# Mutating a minibinder against aminodeoxychorismate/anthranilate synthase component 2

The target is bacterial aminodeoxychorismate/anthranilate synthase component 2.

Target sequence: MILVLDNYDSFVHNLARYVRLAGYETQVVRSDAIDADGVAALSPEALVLSPGPGTPANAGCCVELVRQFSDTLPILGVCLGHQAIVEAFGGRVVRTAEPLHGRTSLIRHDCGKLFAGAPSPLTVCRYHSLIAEAETLPDCLRATAWTDDGVVMAVEHRSRPIFGVQFHPEAILTEAGQLLIRNFCGAIREE

Starting minibinder: QNSVELIYTEEEIERLQRELGSVERLRQFLIQRAKEQGLDDAPEYFIDQEFRDGRWYITVWFLQ

Modelled complex:
Amino acid sequence: MILVLDNYDSFVHNLARYVRLAGYETQVVRSDAIDADGVAALSPEALVLSPGPGTPANAGCCVELVRQFSDTLPILGVCLGHQAIVEAFGGRVVRTAEPLHGRTSLIRHDCGKLFAGAPSPLTVCRYHSLIAEAETLPDCLRATAWTDDGVVMAVEHRSRPIFGVQFHPEAILTEAGQLLIRNFCGAIREE
Amino acid sequence: QNSVELIYTEEEIERLQRELGSVERLRQFLIQRAKEQGLDDAPEYFIDQEFRDGRWYITVWFLQ
């Protein structure tokens, strides 16, 4: 079972559906209705941190869950969840000069792990006004995808199966979104 | 009209994604369907999406 932490996101159930299509049962729980003890009691195989409004400080327990479970559980963070991962490891999340509302961008990526088999460049759908600050990415995270103008669009932990994407793989205007979710689920099996 | 809502099942969207073969073609298909349902011409369109109750609710709109 994969636990999906819902940050009050209108897309969360399609994100959970992509995880189910990859062969895992899912449980969707509001991020402000659970804590680390509750997560441990559910004994999930992995965590998925949903998109949502606001800043990582408003993402319920997501930052704390990353800190407590990063050594024991695979974690995928999407949009706000990606930002919660960056912040949990000591990076900064800042406002972008150009907020995006349902627009697409081309990203280049590292063609490995999460992006295995995905085209590069890849067309992705974006709904965000906040980004990870590239200059403060902690040493334990590396950027794995970028826009042409240098916005960090994905991160990966150097030693743990922890991935963040700034874009929305669950959106219908994101190319290869199901593949990216299957690749994350493949990393769970290798744990 | 400056906004039109389109409603599709999961299976319909997956079929369109497969048949059209690219995100750009899917985007243009959705815009064209919204125009056929009364969306006015504009220089730029935005697409919002929501998934609920097994269906995609897709809003194609533009700034006035």
């Amino acid at each position: 079972m994969i636990l999906v932490l819902d940050n009050y996101d209108s897309f969360v159930h399609n994100l959970a559906r992509y995880v189910r299509l990859a062969g895992y049962e899912t449980q969707v729980v509001r991020s402000d209705a659970i804590d680390a003890d509750g997560v441990a009691a559910l004994s999930p195989e992995a965590l998925v941190l949903s998109p949502g409004p606001g800043t990582p400080a408003n993402a319920g327990c997501c930052v704390e869950l990353v800190r407590q479970f990063s050594d024991t559980l695979p974690i995928l963070g999407v949009c706000l969840g990606h930002q919660a991962i960056v912040e949990a490891f000591g990076g900064r999340v800042v406002r972008t000069a150009e907020p995006l509302h349902g627009r697409t961008s081309l990203i280049r990526h590292d063609c490995g792990k999460l992006f295995a088999g995905a085209p590069s460049p890849l067309t992705v759908c974006r709904y965000h006004s906040l980004i990870a600050e590239a200059e403060t990415l902690p040493d334990c995270l590396r950027a794995t995808a970028w826009t042409d103008d240098g916005v960090v669009m994905a991160v990966e932990h150097r030693s743990r199966p922890i991935f963040g994407v700034q874009f929305h793989p669950e959106a219908i205007l994101t190319e290869a979104g199901q593949l990216l979710i299957r690749n994350f689920c493949g990393a769970i099996r290798e744990e | 009209q400056n906004s039109v809502e389109l409603i599709y099942t999961e299976e319909e969207i997956e079929r369109l994604q497969r048949e059209l073969g690219s995100v750009e073609r899917l985007r243009q298909f959705l815009i064209q369907r919204a125009k056929e349902q009364g969306l006015d011409d504009a220089p730029e369109y935005f697409i919002d999406q929501e998934f609920r109750d097994g269906r995609w609710y897709i809003t194609v709109w533009f700034l006035q």

All structures and binding effects here are computed predictions, not measurements.

(1) Changing glutamine 37 to asparagine and phenylalanine 46 to glutamate is predicted to be neutral. Position 37, in the binder's second helix, makes no lasting target contact either way. On the second strand, Phe46 only grazes the target's His101 and Arg103, whereas Glu46 forms a salt bridge with Arg103. This may add little because the binder's Glu44 already pairs with that arginine. The starting design remains the template.

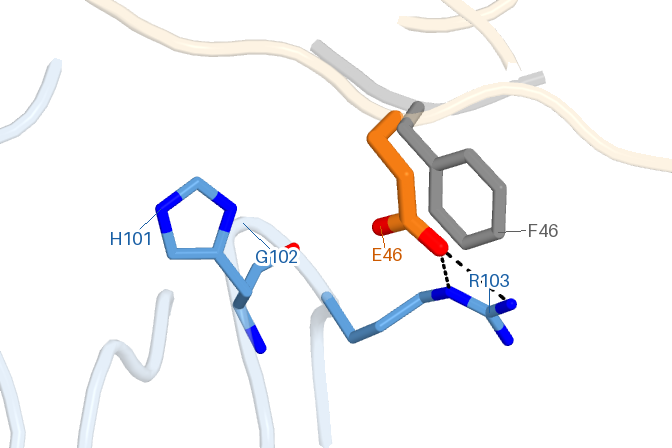
Phenylalanine 46 to glutamate near target His101, Gly102 and Arg103, with the old side chain gray, the new one orange and target residues blue. Each close-up shows one of several predicted models, with close polar atoms joined by dashes; only those that persist from model to model count as bonds in the text.

(2) With phenylalanine 46 to tyrosine and phenylalanine 51 to lysine, predicted affinity falls sharply. No reliable binding pose emerges. In the template, Phe51 on the second strand rests against His13, Asn14 and Arg17 of a target helix. Lysine trades that flat ring for a positive charge near an arginine, a likelier problem than a hydroxyl at peripheral position 46.

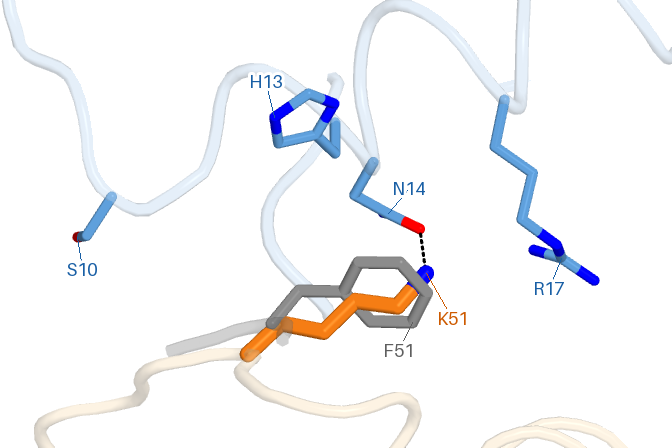
Phenylalanine 51 to lysine beside target Ser10, His13, Asn14 and Arg17.

(3) Arginine 27 to alanine plus tryptophan 56 to histidine is predicted to be strongly deleterious. The mutant has no dependable pose. Arg27, in the second helix, only brushes the target's Gly102 and Leu173, while Trp56, on the third strand, lies against its Asn14 and Ile172. Both side chains shrink, and their effects cannot be separated.

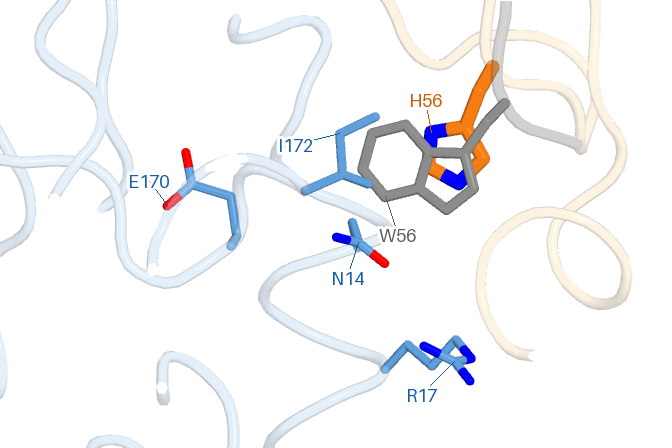
Tryptophan 56 to histidine near target Asn14, Arg17, Glu170 and Ile172.

(4) Predicted binding is much weaker with valine 23 to leucine and phenylalanine 51 to leucine. The model cannot place this mutant with confidence. Val23, in the second helix, fits against the target's Thr123, Leu173 and Glu175, where a longer side chain may be crowded. Both substitutions stay hydrophobic, which suggests that shape matters at one or both sites.

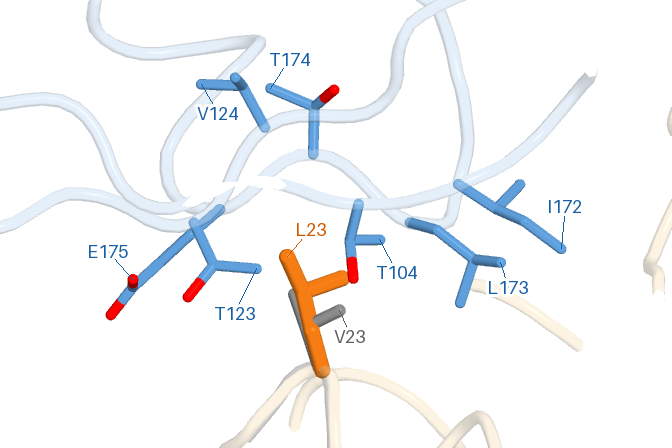
Valine 23 to leucine, overlaid on the template's pose, near target Thr123, Leu173 and Glu175.

(5) Valine 23 to lysine with phenylalanine 51 to arginine is predicted to diminish binding greatly. The pose is again uncertain. Two nonpolar contacts give way to long, positive side chains, and Arg51 would sit near the target's Arg17. Lost packing and charge repulsion are both plausible causes.

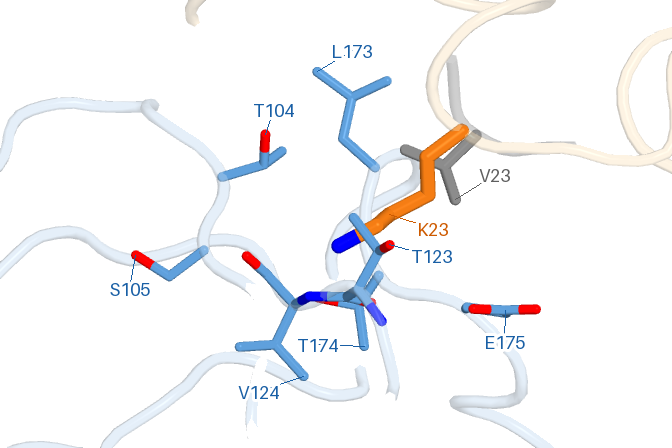
Valine 23 to lysine, superimposed on the template's pose, near target Thr123, Leu173 and Glu175.

(6) Predicted affinity holds steady with glutamate 44 to aspartate and isoleucine 58 to threonine. Asp44, in a binder loop, keeps the salt bridge to the target's Arg103 despite its shorter reach. On the third strand, Thr58 gives up most of isoleucine's contact with the target's Ile172, apparently at little cost. The template is unchanged.

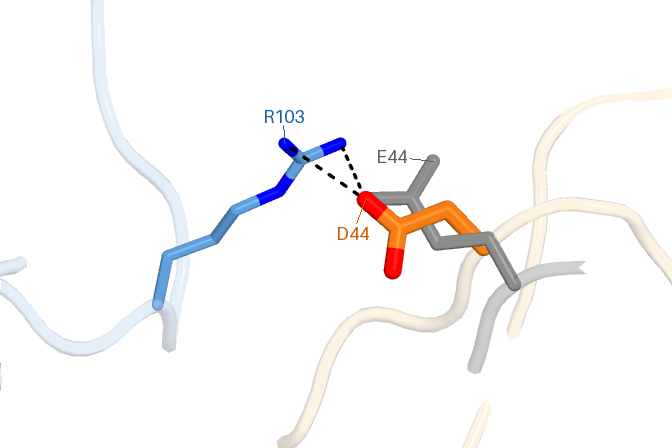
Glutamate 44 to aspartate beside target Arg103.

(7) Aspartate 48 to asparagine together with glutamine 49 to isoleucine is predicted to be deleterious. Position 48 stays at the fringe of the interface. Gln49, on the second strand, nestles against the target's Phe11, Ala171 and Ile172, hydrogen bonding to Tyr127 and the Ile172 backbone. Ile49 still packs here and reaches Tyr127 through its backbone, but it has no amide to bond with Ile172. The binder's Gln17 also loses its bond to that backbone, so nonpolar contact seems a poor replacement for these polar anchors.

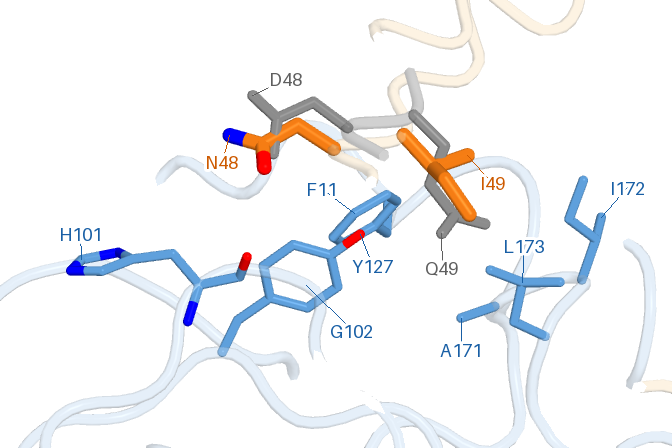
Glutamine 49 to isoleucine and aspartate 48 to asparagine near target Phe11, His101, Tyr127 and Ile172.

(8) With leucine 26 to tyrosine and glutamine 49 to arginine, predicted binding is far weaker. No convincing complex forms. Leu26, in the second helix, normally meets the target's Ile172 and Leu173. Both replacements are bulkier and may not fit around this hydrophobic loop, and arginine cannot copy glutamine's neutral amide.

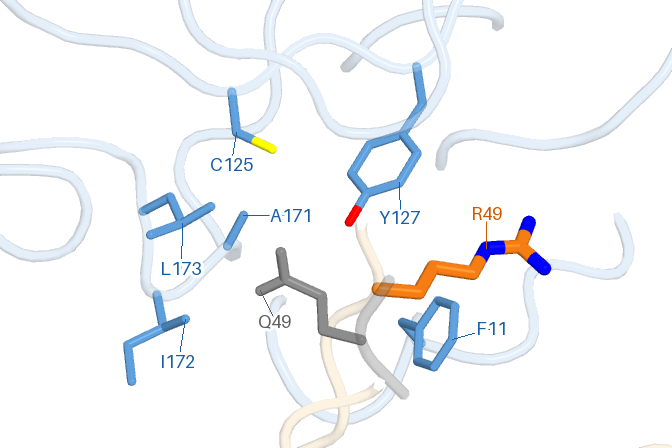
Glutamine 49 to arginine among target Phe11, Tyr127, Ala171, Ile172 and Leu173.

(9) Leucine 30 to serine and aspartate 48 to glutamate are together predicted to be highly deleterious. The contacts do not explain why the pose becomes unreliable: Leu30 only skims the target's Ile172, and Asp48 its His101 and Tyr127. Serine in the second helix might instead weaken the binder's own core.

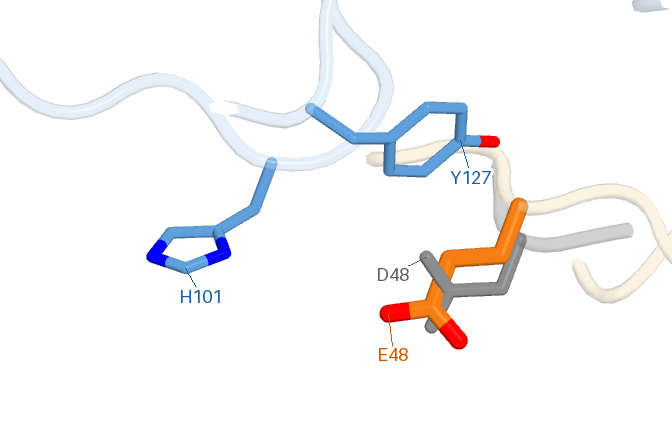
Aspartate 48 to glutamate, overlaid on the template's pose, near target His101 and Tyr127.

(10) Predicted affinity falls with glutamate 24 to methionine and phenylalanine 51 to glutamate. Met24, in the second helix, picks up a faint contact with the target's Thr104, and the binder's Ile47 gains a backbone hydrogen bond to the target's Gly102. Glu51, however, makes only glancing contact with the target's Ser10, His13 and Asn14, and no salt bridge with Arg17. With positive, negative and aliphatic replacements all faring poorly, the ring itself probably matters.

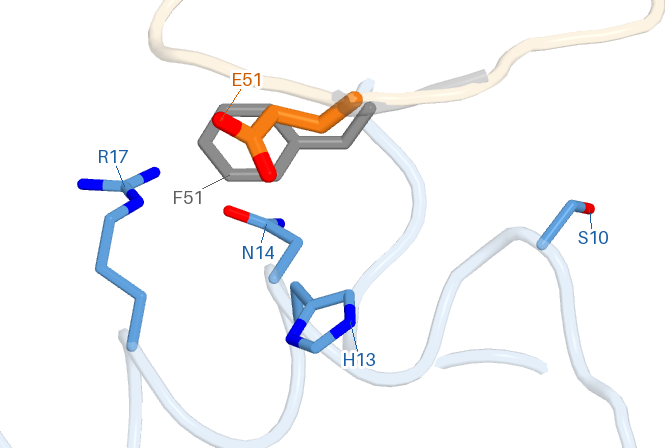
Phenylalanine 51 to glutamate beside target Ser10, His13, Asn14 and Arg17.

(11) Glutamate 10 to phenylalanine with glutamine 49 to tyrosine is predicted to diminish binding severely. The mutant finds no trustworthy pose. Glu10, in the first helix, forms a salt bridge with the target's Arg17, which phenylalanine cannot do. Tyr49 puts a large ring where the amide bonded to the target's Ile172 backbone, again suggesting that this site suits glutamine.

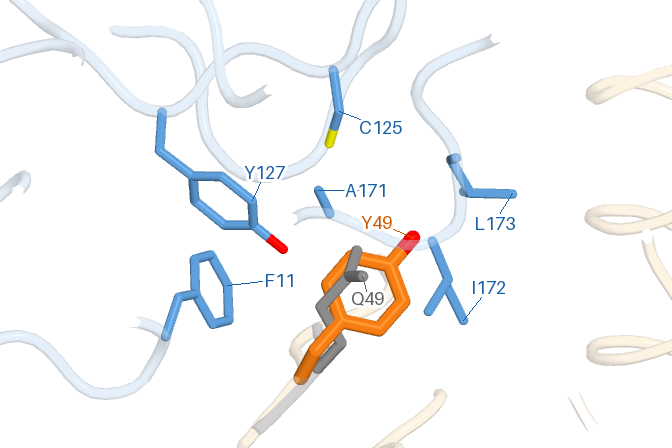
Glutamine 49 to tyrosine among target Phe11, Tyr127, Ala171, Ile172 and Leu173.

(12) Glutamate 10 to alanine with glutamate 50 to methionine is predicted to boost binding. Ala10 gives up the salt bridge to the target's Arg17, but the binder's Glu14 keeps its own and gains a hydrogen bond to the target's Gln178. On the second strand, Glu50 lay against the target's Ser10, while Met50 lightly touches Phe11. Shedding a redundant charge may free Glu14 to settle better, though neither substitution is tested alone. This mutant becomes the template.

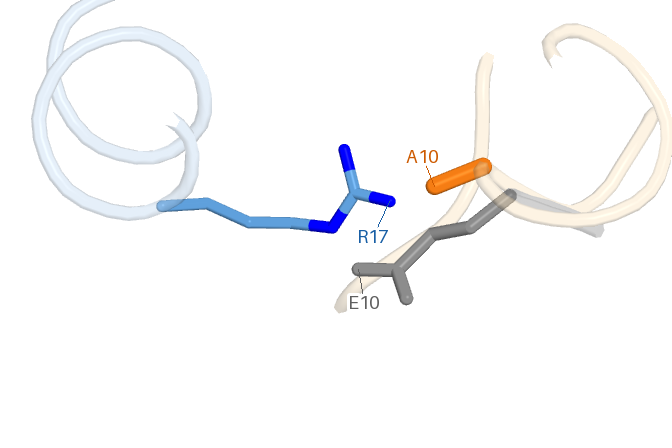
Glutamate 10 to alanine beside target Arg17.

(13) Predicted affinity drops steeply with isoleucine 13 to asparagine and glutamate 14 to lysine. No well-defined pose remains. In this stretch of the first helix, Ile13 covers the target's Ile172 and Glu14 engages its Arg17 and Gln178. The mutant makes the hydrophobic contact polar and reverses the charge facing the arginine, and either could be costly.

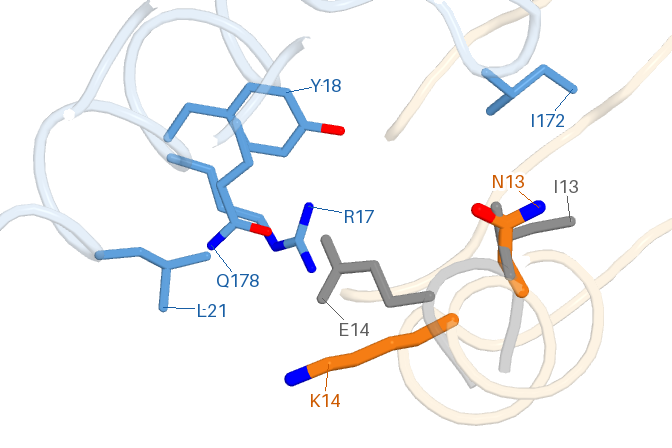
Glutamate 14 to lysine and isoleucine 13 to asparagine near target Arg17, Ile172 and Gln178.

(14) Isoleucine 13 to threonine plus glutamate 14 to histidine is predicted to be strongly deleterious. Thr13 still packs against the target's Ile172, a contact that the binder's Leu26 gains and Gln49 loses. His14 makes no salt bridge with the target's Arg17 and hardly reaches Gln178. With position 10 now alanine, Glu14 was probably the essential remaining acidic partner for that arginine.

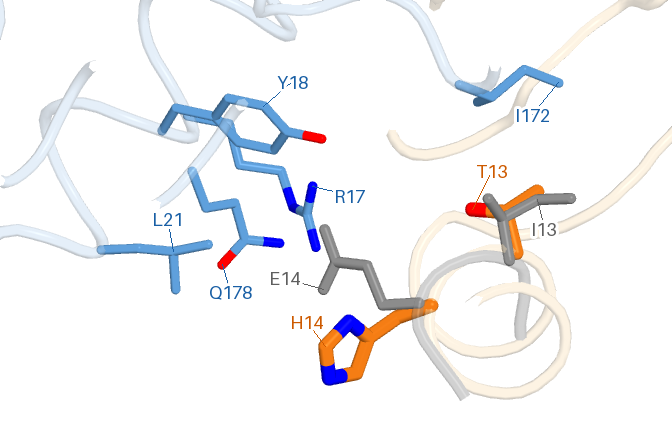
Glutamate 14 to histidine and isoleucine 13 to threonine near target Arg17, Ile172 and Gln178.

(15) Predicted binding is stronger with glutamine 37 to asparagine and tryptophan 56 to histidine. Position 37 stays clear of the target. Trp56 spans the target's Phe11, Asn14 and Ile172, whereas His56 keeps only Ile172, against which the binder's Leu26 now also packs. The smaller ring may let its neighbors settle closer, but the contacts give no clear explanation. The same histidine appears in mutant 3, so that loss may reflect Ala27 or the earlier template. Both substitutions are kept.

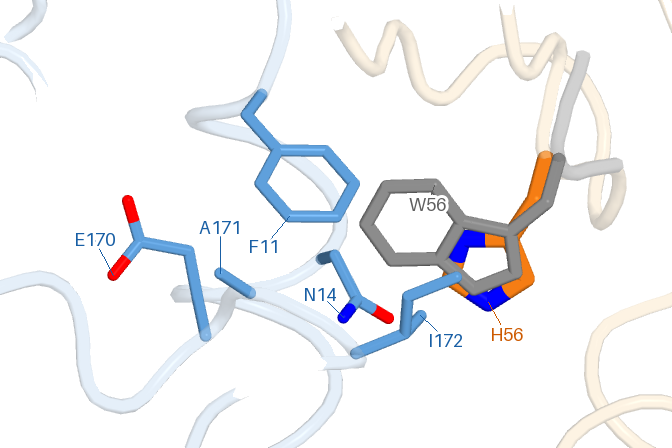
Tryptophan 56 to histidine near target Phe11, Asn14, Ala171 and Ile172.

Mutant 15 is the best design overall, with a confidently modelled interface and much stronger predicted binding than the start. It carries Ala10, Asn37, Met50 and His56. In this complex Met50 rests on the target's Ser10, and the backbone of the binder's Phe51 hydrogen bonds to that serine's backbone.

Final minibinder: QNSVELIYTAEEIERLQRELGSVERLRQFLIQRAKENGLDDAPEYFIDQMFRDGRHYITVWFLQ

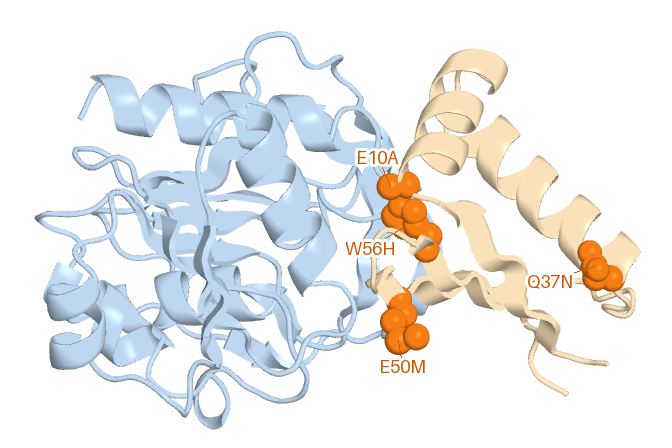
The final complex, with the target pale blue, the binder pale orange and side chains that differ from the start as orange spheres.

The predictions favor a binder that surrounds the target's Ile172 and Leu173 with moderately sized nonpolar side chains: Ile13, Val23, Leu26 and Ile47, whose backbone also bonds to the target's Tyr127. The binder's Gln17 and Gln49 supply amides for the Ile172 backbone. Against the target's His13, Asn14 and Arg17, the preferred residues are phenylalanine at binder position 51 and glutamate at 14. Either acid at position 44 serves the target's Arg103, and there is room for alanine at 10, histidine at 56 and threonine at 58.

Since every mutant pairs its substitutions, the warnings are inferences. The predictions argue against enlarging binder residues 23 or 26, replacing Gln49 or Phe51, removing the charge at 14, or making Leu30 polar. Extra salt bridges to target arginines that already have a partner appear to offer little.